Scientist: The target is bacterial large ribosomal subunit protein uL24: MNVKKNDEVMVIAGKDRSTRGRPRRGRVLEVRADSDRIIVDGINTMRRAVRQTQRIRQAGIVESPGPIHVSNVMLVCPNCDAPTRVGHRVRSNGRKVRVCKKCGKDVDE

The starting binder is a nanobody: QLQLVESGGGLVQAGGSMRLSCAASRNIIDYTMGWHRQAPGKQRELVAKIYETIPRYADSVKGRFTISRDNTKNTVYLQMNSLKVEDTAVYYCAASDFFTGESYWGQGTQVTVSS

This is the structural model for those sequences.
Amino acid sequence: MNVKKNDEVMVIAGKDRSTRGRPRRGRVLEVRADSDRIIVDGINTMRRAVRQTQRIRQAGIVESPGPIHVSNVMLVCPNCDAPTRVGHRVRSNGRKVRVCKKCGKDVDE
Amino acid sequence: QLQLVESGGGLVQAGGSMRLSCAASRNIIDYTMGWHRQAPGKQRELVAKIYETIPRYADSVKGRFTISRDNTKNTVYLQMNSLKVEDTAVYYCAASDFFTGESYWGQGTQVTVSS
């Protein structure tokens, strides 16, 4: 799957898998290409203690999304709103863009 | 299965405001909700859509229309401000099943903007 920062994705596998009444989707915050992992807002939420530092005056517990494997998600097309696989085409300016395989429109601006 | 009923349409003067409502027959959490419109002699067009709290708008309505949803009431709203004569159309509520892609449509409500 070809996923970029700021994509909307749906979790389709793993412990955060979407089910009826419990859709699990969010915006991609980070892509870790070397491990095929992504960070998705609101997904795989982890609780971590943070220490008091010069920048953080109050020690406490924070929640943040942990990494999930890119194979566990599917892109949500911004045009047709459906989970989709993507193809590619080359624009007239030479730029390669992703194309939604369901509606045929470009995913990238 | 999923039934959608629009309300709130009617006649309004240009520059005025109107709010449309769409009541769903059951929980809408698994759906992308939206509004489309069809003017006489034209094809139906997307006006706005929303998943959770993330809206998207047609360029012709940006800054004038606001879509929102209330999952506890199974209801979607379209607030229409600064209405123009060209906004005259039948407005349809639509739902797209996020898992299957299946679409459901209401019967529509007429919005007429007079000058």

Where does it sit?

Colleague: On a patch of strands and loops that includes the target's basic Arg20 and Arg25, acidic Asp81, and nonpolar Met10, Pro23 and Val76. Numbering runs sequentially along each chain, without an antibody scheme. Every structure and binding outcome here is computed, not measured.

Scientist: Can I order tyrosine 51 to aspartate with aspartate 97 to glutamine without losing binding?

Colleague: No, predicted binding drops. The binder's Tyr51 rests against target Arg25, and its Asp97 forms a salt bridge with target Arg20. The candidate has no reliable placement, so neither substitution can be singled out.

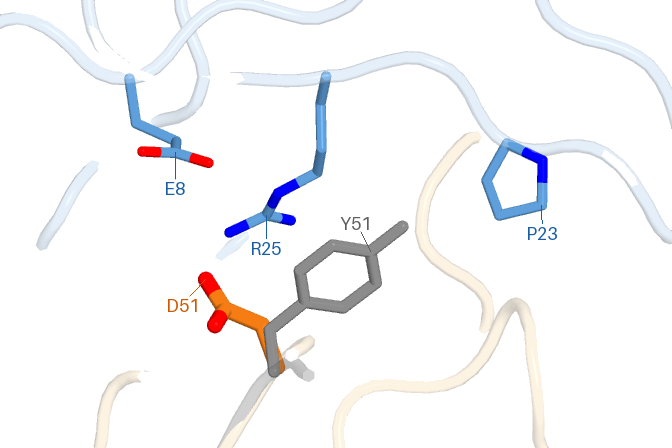
Tyrosine 51 (gray) to aspartate (orange), overlaid on the parent's pose, with target Glu8, Pro23 and Arg25 in blue. Only one of the repeated predictions is pictured each time, with dashes for its possible hydrogen bonds; the discussion ignores those that don't recur across predictions.

Scientist: Would tyrosine 51 to serine hurt binding?

Colleague: No, it's predicted to help. This CDR2 position trades its contact with target Arg25 for a hydrogen bond to Glu8. The binder's Glu52 now meets target Arg25, and its Ile54 reaches target Glu8 and Arg27, perhaps because the loop settles closer without the ring. This becomes the parent, the design we build on.

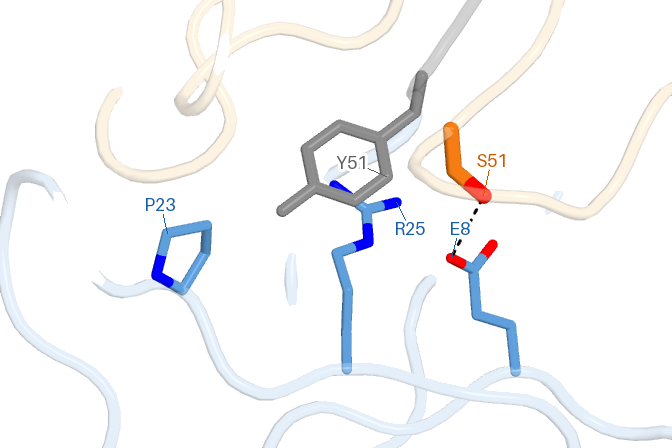
Tyrosine 51 to serine, near target Glu8, Pro23 and Arg25.

Scientist: True or false: phenylalanine 99 to serine strengthens binding.

Colleague: False; modelled binding weakens. The CDR3 ring lies against target Met10, Ser18, Thr19, Arg20 and Pro23. Serine offers only a hydrogen bond to Arg20, apparently too little to replace that broad surface.

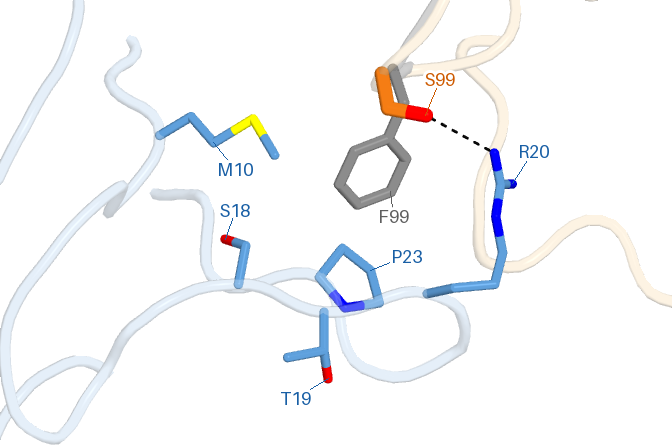
Phenylalanine 99 to serine, among target Met10, Ser18, Thr19, Arg20 and Pro23.

Scientist: Would threonine 32 to tyrosine bind any differently from the parent?

Colleague: No, essentially no differently in the prediction. This CDR1 residue keeps touching target Asp81, adds Arg25 and Val76, and hydrogen-bonds to Glu8. But binder Asp30 loses its salt bridge to target Arg20, and binder Phe98 leaves target Met10 and Val76. Gains and losses may cancel, and threonine stays.

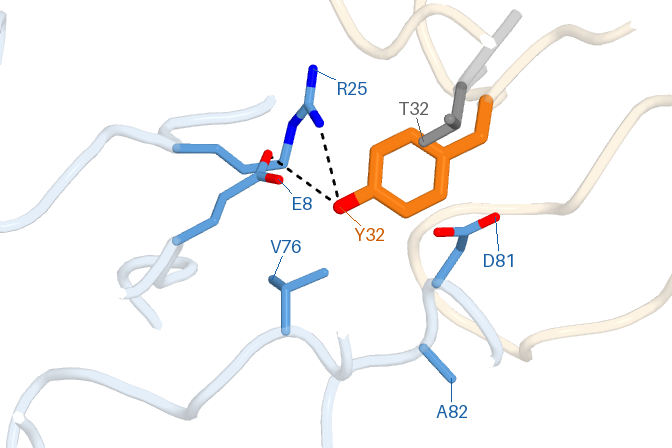
Threonine 32 to tyrosine, near target Glu8, Arg25, Val76 and Asp81.

Scientist: Can I order isoleucine 54 to threonine with phenylalanine 98 to tryptophan without losing binding?

Colleague: No, binding is expected to fall. Threonine gives up isoleucine's hold on target Glu8 and Arg27, while tryptophan keeps target Pro23 and Arg25 but loses Met10 and Val76. Binder Ser51's hydrogen bond goes too. Either substitution could be responsible.

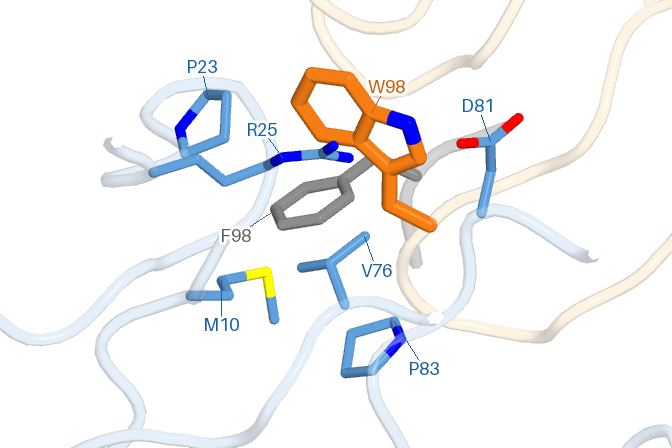
Phenylalanine 98 to tryptophan, near target Met10, Pro23, Arg25 and Val76.

Scientist: Would aspartate 30 to serine hurt how the binder sticks?

Colleague: Yes, it's predicted to hurt. This CDR1 aspartate pairs with the charge of target Arg20 and hydrogen-bonds to the Gly21 backbone. Serine, shorter and neutral, only grazes the target, and binder Ile29 loses Gly21 as well.

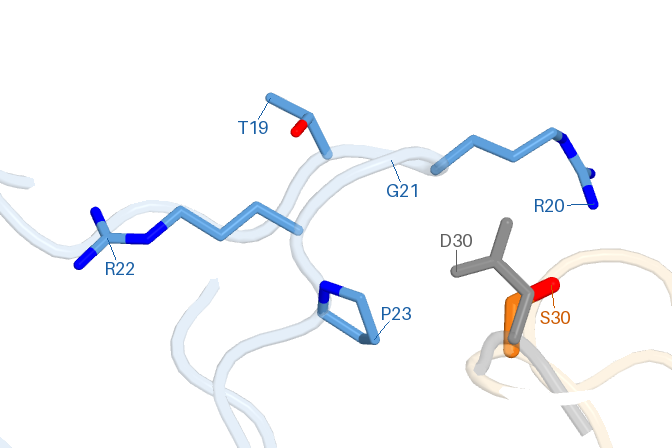
Aspartate 30 to serine, beside target Arg20, Gly21 and Pro23.

Scientist: True or false: isoleucine 29 to phenylalanine strengthens binding.

Colleague: False; predicted binding gets weaker. Isoleucine nestles against target Gly21 and Pro23, whereas phenylalanine merely brushes those and Arg25. The larger, flat ring probably fits this loop less well.

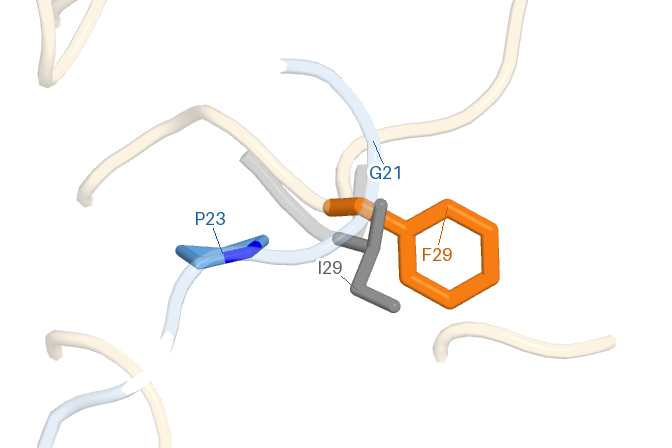
Isoleucine 29 to phenylalanine, beside target Gly21 and Pro23.

Scientist: Would arginine 56 to tyrosine with threonine 100 to phenylalanine change binding?

Colleague: Yes, it's computed to be far weaker. In the parent, Arg56 leans on target Pro78 and Thr100 skims target Arg20. The candidate cannot be placed with confidence, and those modest contacts don't explain so large a loss.

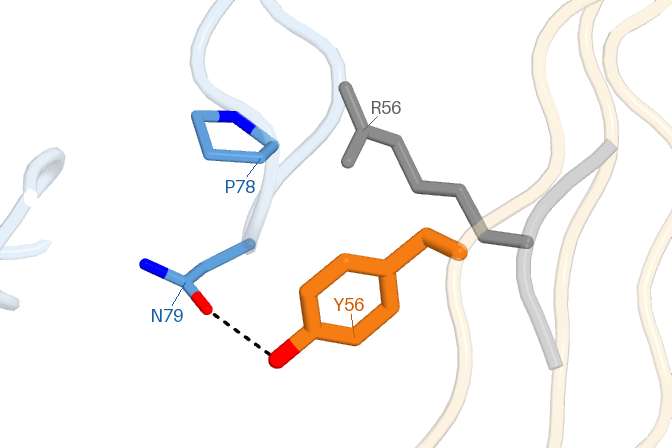
Arginine 56 to tyrosine, near target Pro78 and Asn79.

Scientist: Can I order arginine 56 to methionine with phenylalanine 98 to serine without losing binding?

Colleague: Yes, predicted binding improves. Binder Ser98 gives up the ring's nonpolar contacts but makes a backbone hydrogen bond to target Arg25, and binder Ser96 gains a hydrogen bond to target Asp81. The methionine leaves target Pro78 and hardly reaches Arg27. The new bonds may outweigh the lost packing, though credit belongs to the pair. Both carry forward.

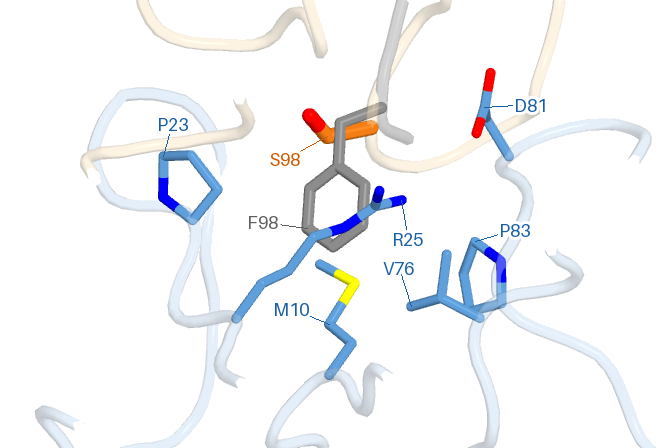
Phenylalanine 98 to serine, near target Met10, Pro23, Arg25 and Asp81.

Scientist: Would threonine 32 to isoleucine hurt?

Colleague: No, the prediction shows no real effect. In this parent, threonine hydrogen-bonds to target Arg25. Isoleucine lacks the hydroxyl and sits against target Asp81 instead, while binder Ser98 switches from a backbone to a side-chain bond with that arginine. The parent stays.

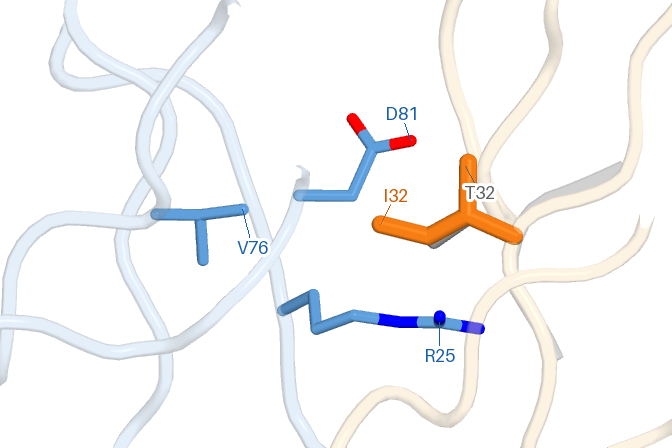
Threonine 32 to isoleucine, near target Arg25, Val76 and Asp81.

Scientist: True or false: serine 51 to arginine with glycine 101 to alanine strengthens binding.

Colleague: False; modelled binding gets much weaker. The new arginine bonds to target Asp81 and the Cys77 backbone, but forfeits the Glu8 hydrogen bond and brings positive charge close to Arg25. Alanine touches target Ala82, and binder Thr32 and Ser96 lose their hydrogen bonds. Repulsion and crowding are plausible, though neither substitution is isolated.

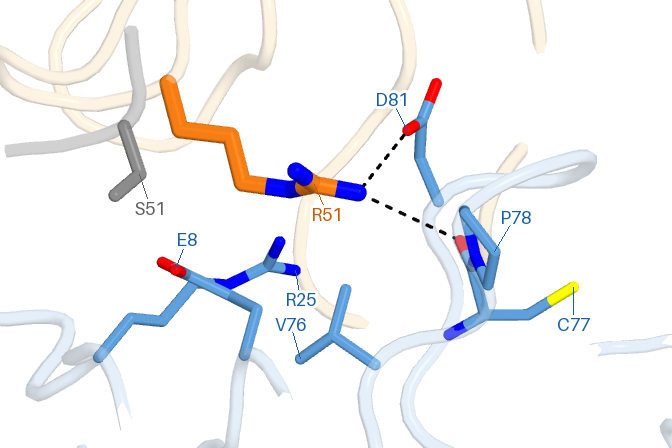
Serine 51 to arginine, near target Glu8, Arg25, Cys77 and Asp81.

Scientist: Would serine 98 to glutamate with phenylalanine 99 to glutamine bind any differently?

Colleague: Yes, far more weakly by prediction, with no dependable pose. The parent's Ser98 bonds to target Arg25, and its Phe99 covers target Met10 and the loop around Arg20. Losing that ring probably contributes, since serine there also hurts, but glutamate's share is unknown.

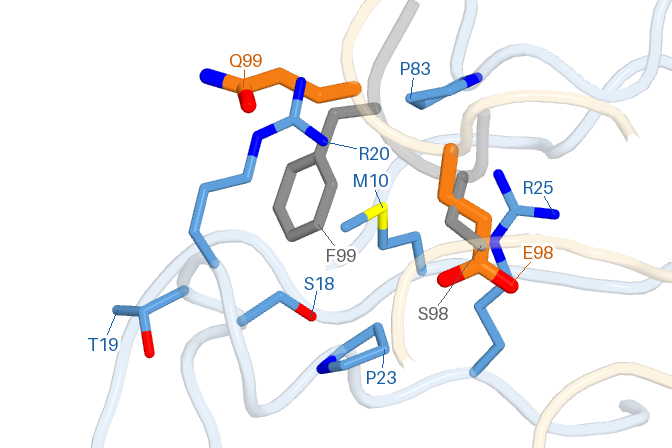
Serine 98 to glutamate and phenylalanine 99 to glutamine, overlaid on the parent's pose near target Met10, Arg20 and Arg25.

Scientist: Can I order serine 98 to tryptophan without losing binding?

Colleague: No, predicted binding drops sharply. Tryptophan presses on target Pro23 and Arg25, but the backbone bond to Arg25 disappears, as does binder Ser96's bond to target Asp81. The bulky ring may push CDR3 out of position.

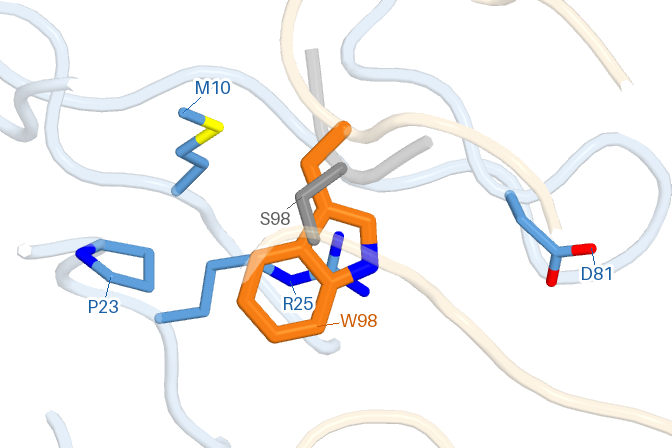
Serine 98 to tryptophan, near target Met10, Pro23, Arg25 and Asp81.

Scientist: Would threonine 32 to tryptophan hurt?

Colleague: Yes, it's expected to. Tryptophan contacts target Glu8, Val76 and Asp81 but drops threonine's hydrogen bond to Arg25. Isoleucine loses that bond harmlessly, and tyrosine is tolerated in an earlier parent, so tryptophan's greater bulk is the likelier cause.

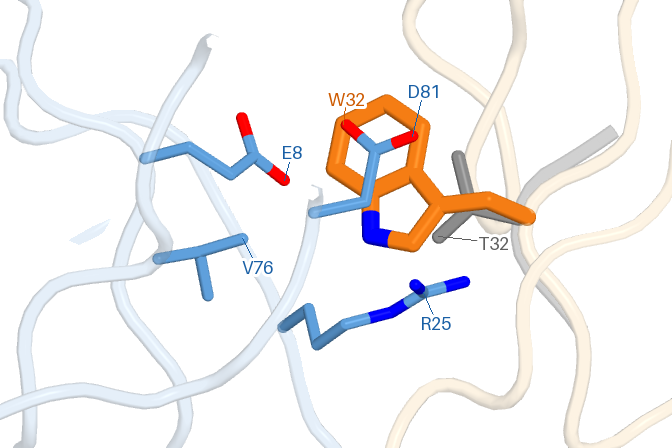
Threonine 32 to tryptophan, near target Glu8, Arg25, Val76 and Asp81.

Scientist: True or false: serine 98 to methionine strengthens binding.

Colleague: True, computed binding improves. Methionine lies along target Pro23 and Arg25 while keeping the backbone hydrogen bond, and binder Thr32 and Lys49 settle against target Asp81. Its flexible chain seems to supply nonpolar contact without disturbing the loop. This candidate becomes the parent.

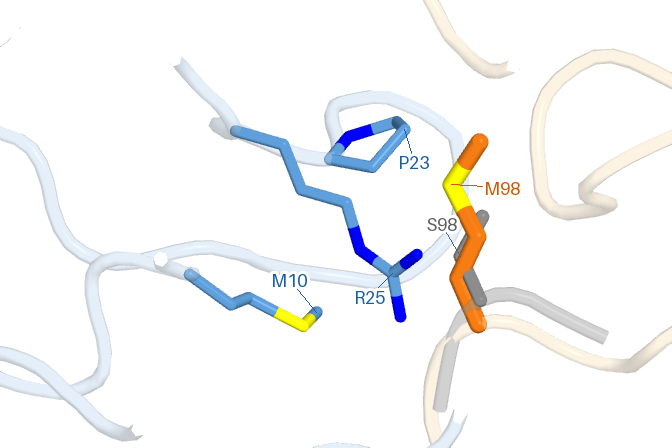
Serine 98 to methionine, near target Met10, Pro23 and Arg25.

Scientist: Would aspartate 30 to tyrosine bind any differently from the parent?

Colleague: Yes, more weakly in the prediction. Tyrosine still touches target Arg20 but makes neither the salt bridge nor the Gly21 backbone bond. Together with the serine result, this suggests the carboxylate itself matters.

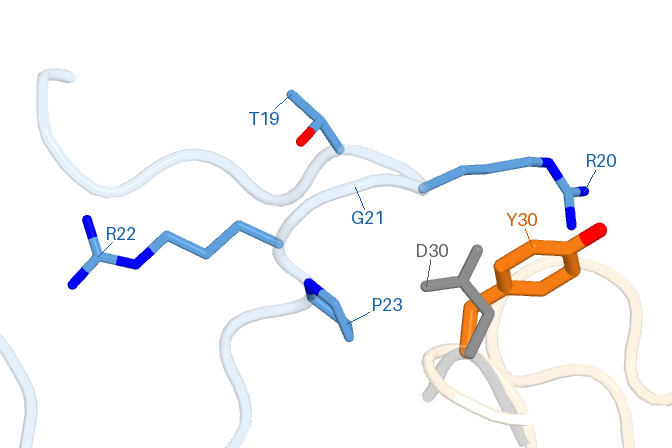
Aspartate 30 to tyrosine, beside target Arg20, Gly21 and Pro23.

Scientist: Which candidate comes out best?

Colleague: The one carrying Ser51, Met56 and Met98, predicted to bind far better than the start, with a confidently modelled interface: QLQLVESGGGLVQAGGSMRLSCAASRNIIDYTMGWHRQAPGKQRELVAKISETIPMYADSVKGRFTISRDNTKNTVYLQMNSLKVEDTAVYYCAASDMFTGESYWGQGTQVTVSS

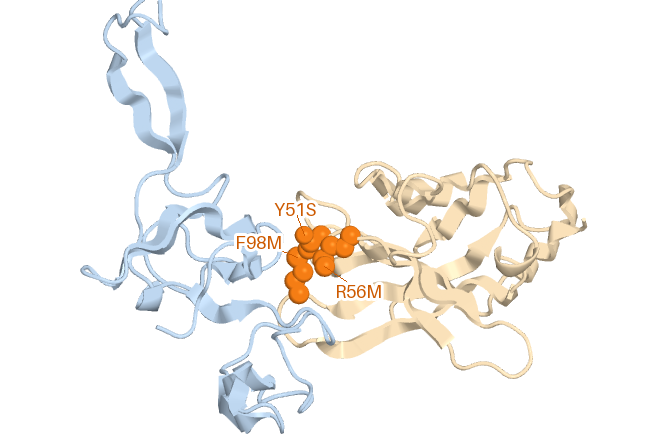
The final complex, with the target pale blue, the binder pale orange, and side chains that differ from the start as orange spheres.

Scientist: So what does this target want from a binder?

Colleague: Around the target's Arg20 loop, the predictions favor a binder with a carboxylate at 30, an aromatic ring at 99, and isoleucine over phenylalanine at 29. Binder Asp97 and Lys49 form salt bridges to target Arg20 and Asp81 respectively, though no candidate isolates their value, or that of binder Met56.

Near target Arg25, they favor side chains that leave room for hydrogen bonds: small, polar serine at binder position 51, reaching target Glu8, and flexible methionine at 98, which preserves binder Ser96's bond to target Asp81. Position 32 tolerates some variety. They disfavor tryptophan at 32 or 98, removing the charge at 30 or the ring at 99, and, less certainly, a charged residue at 51.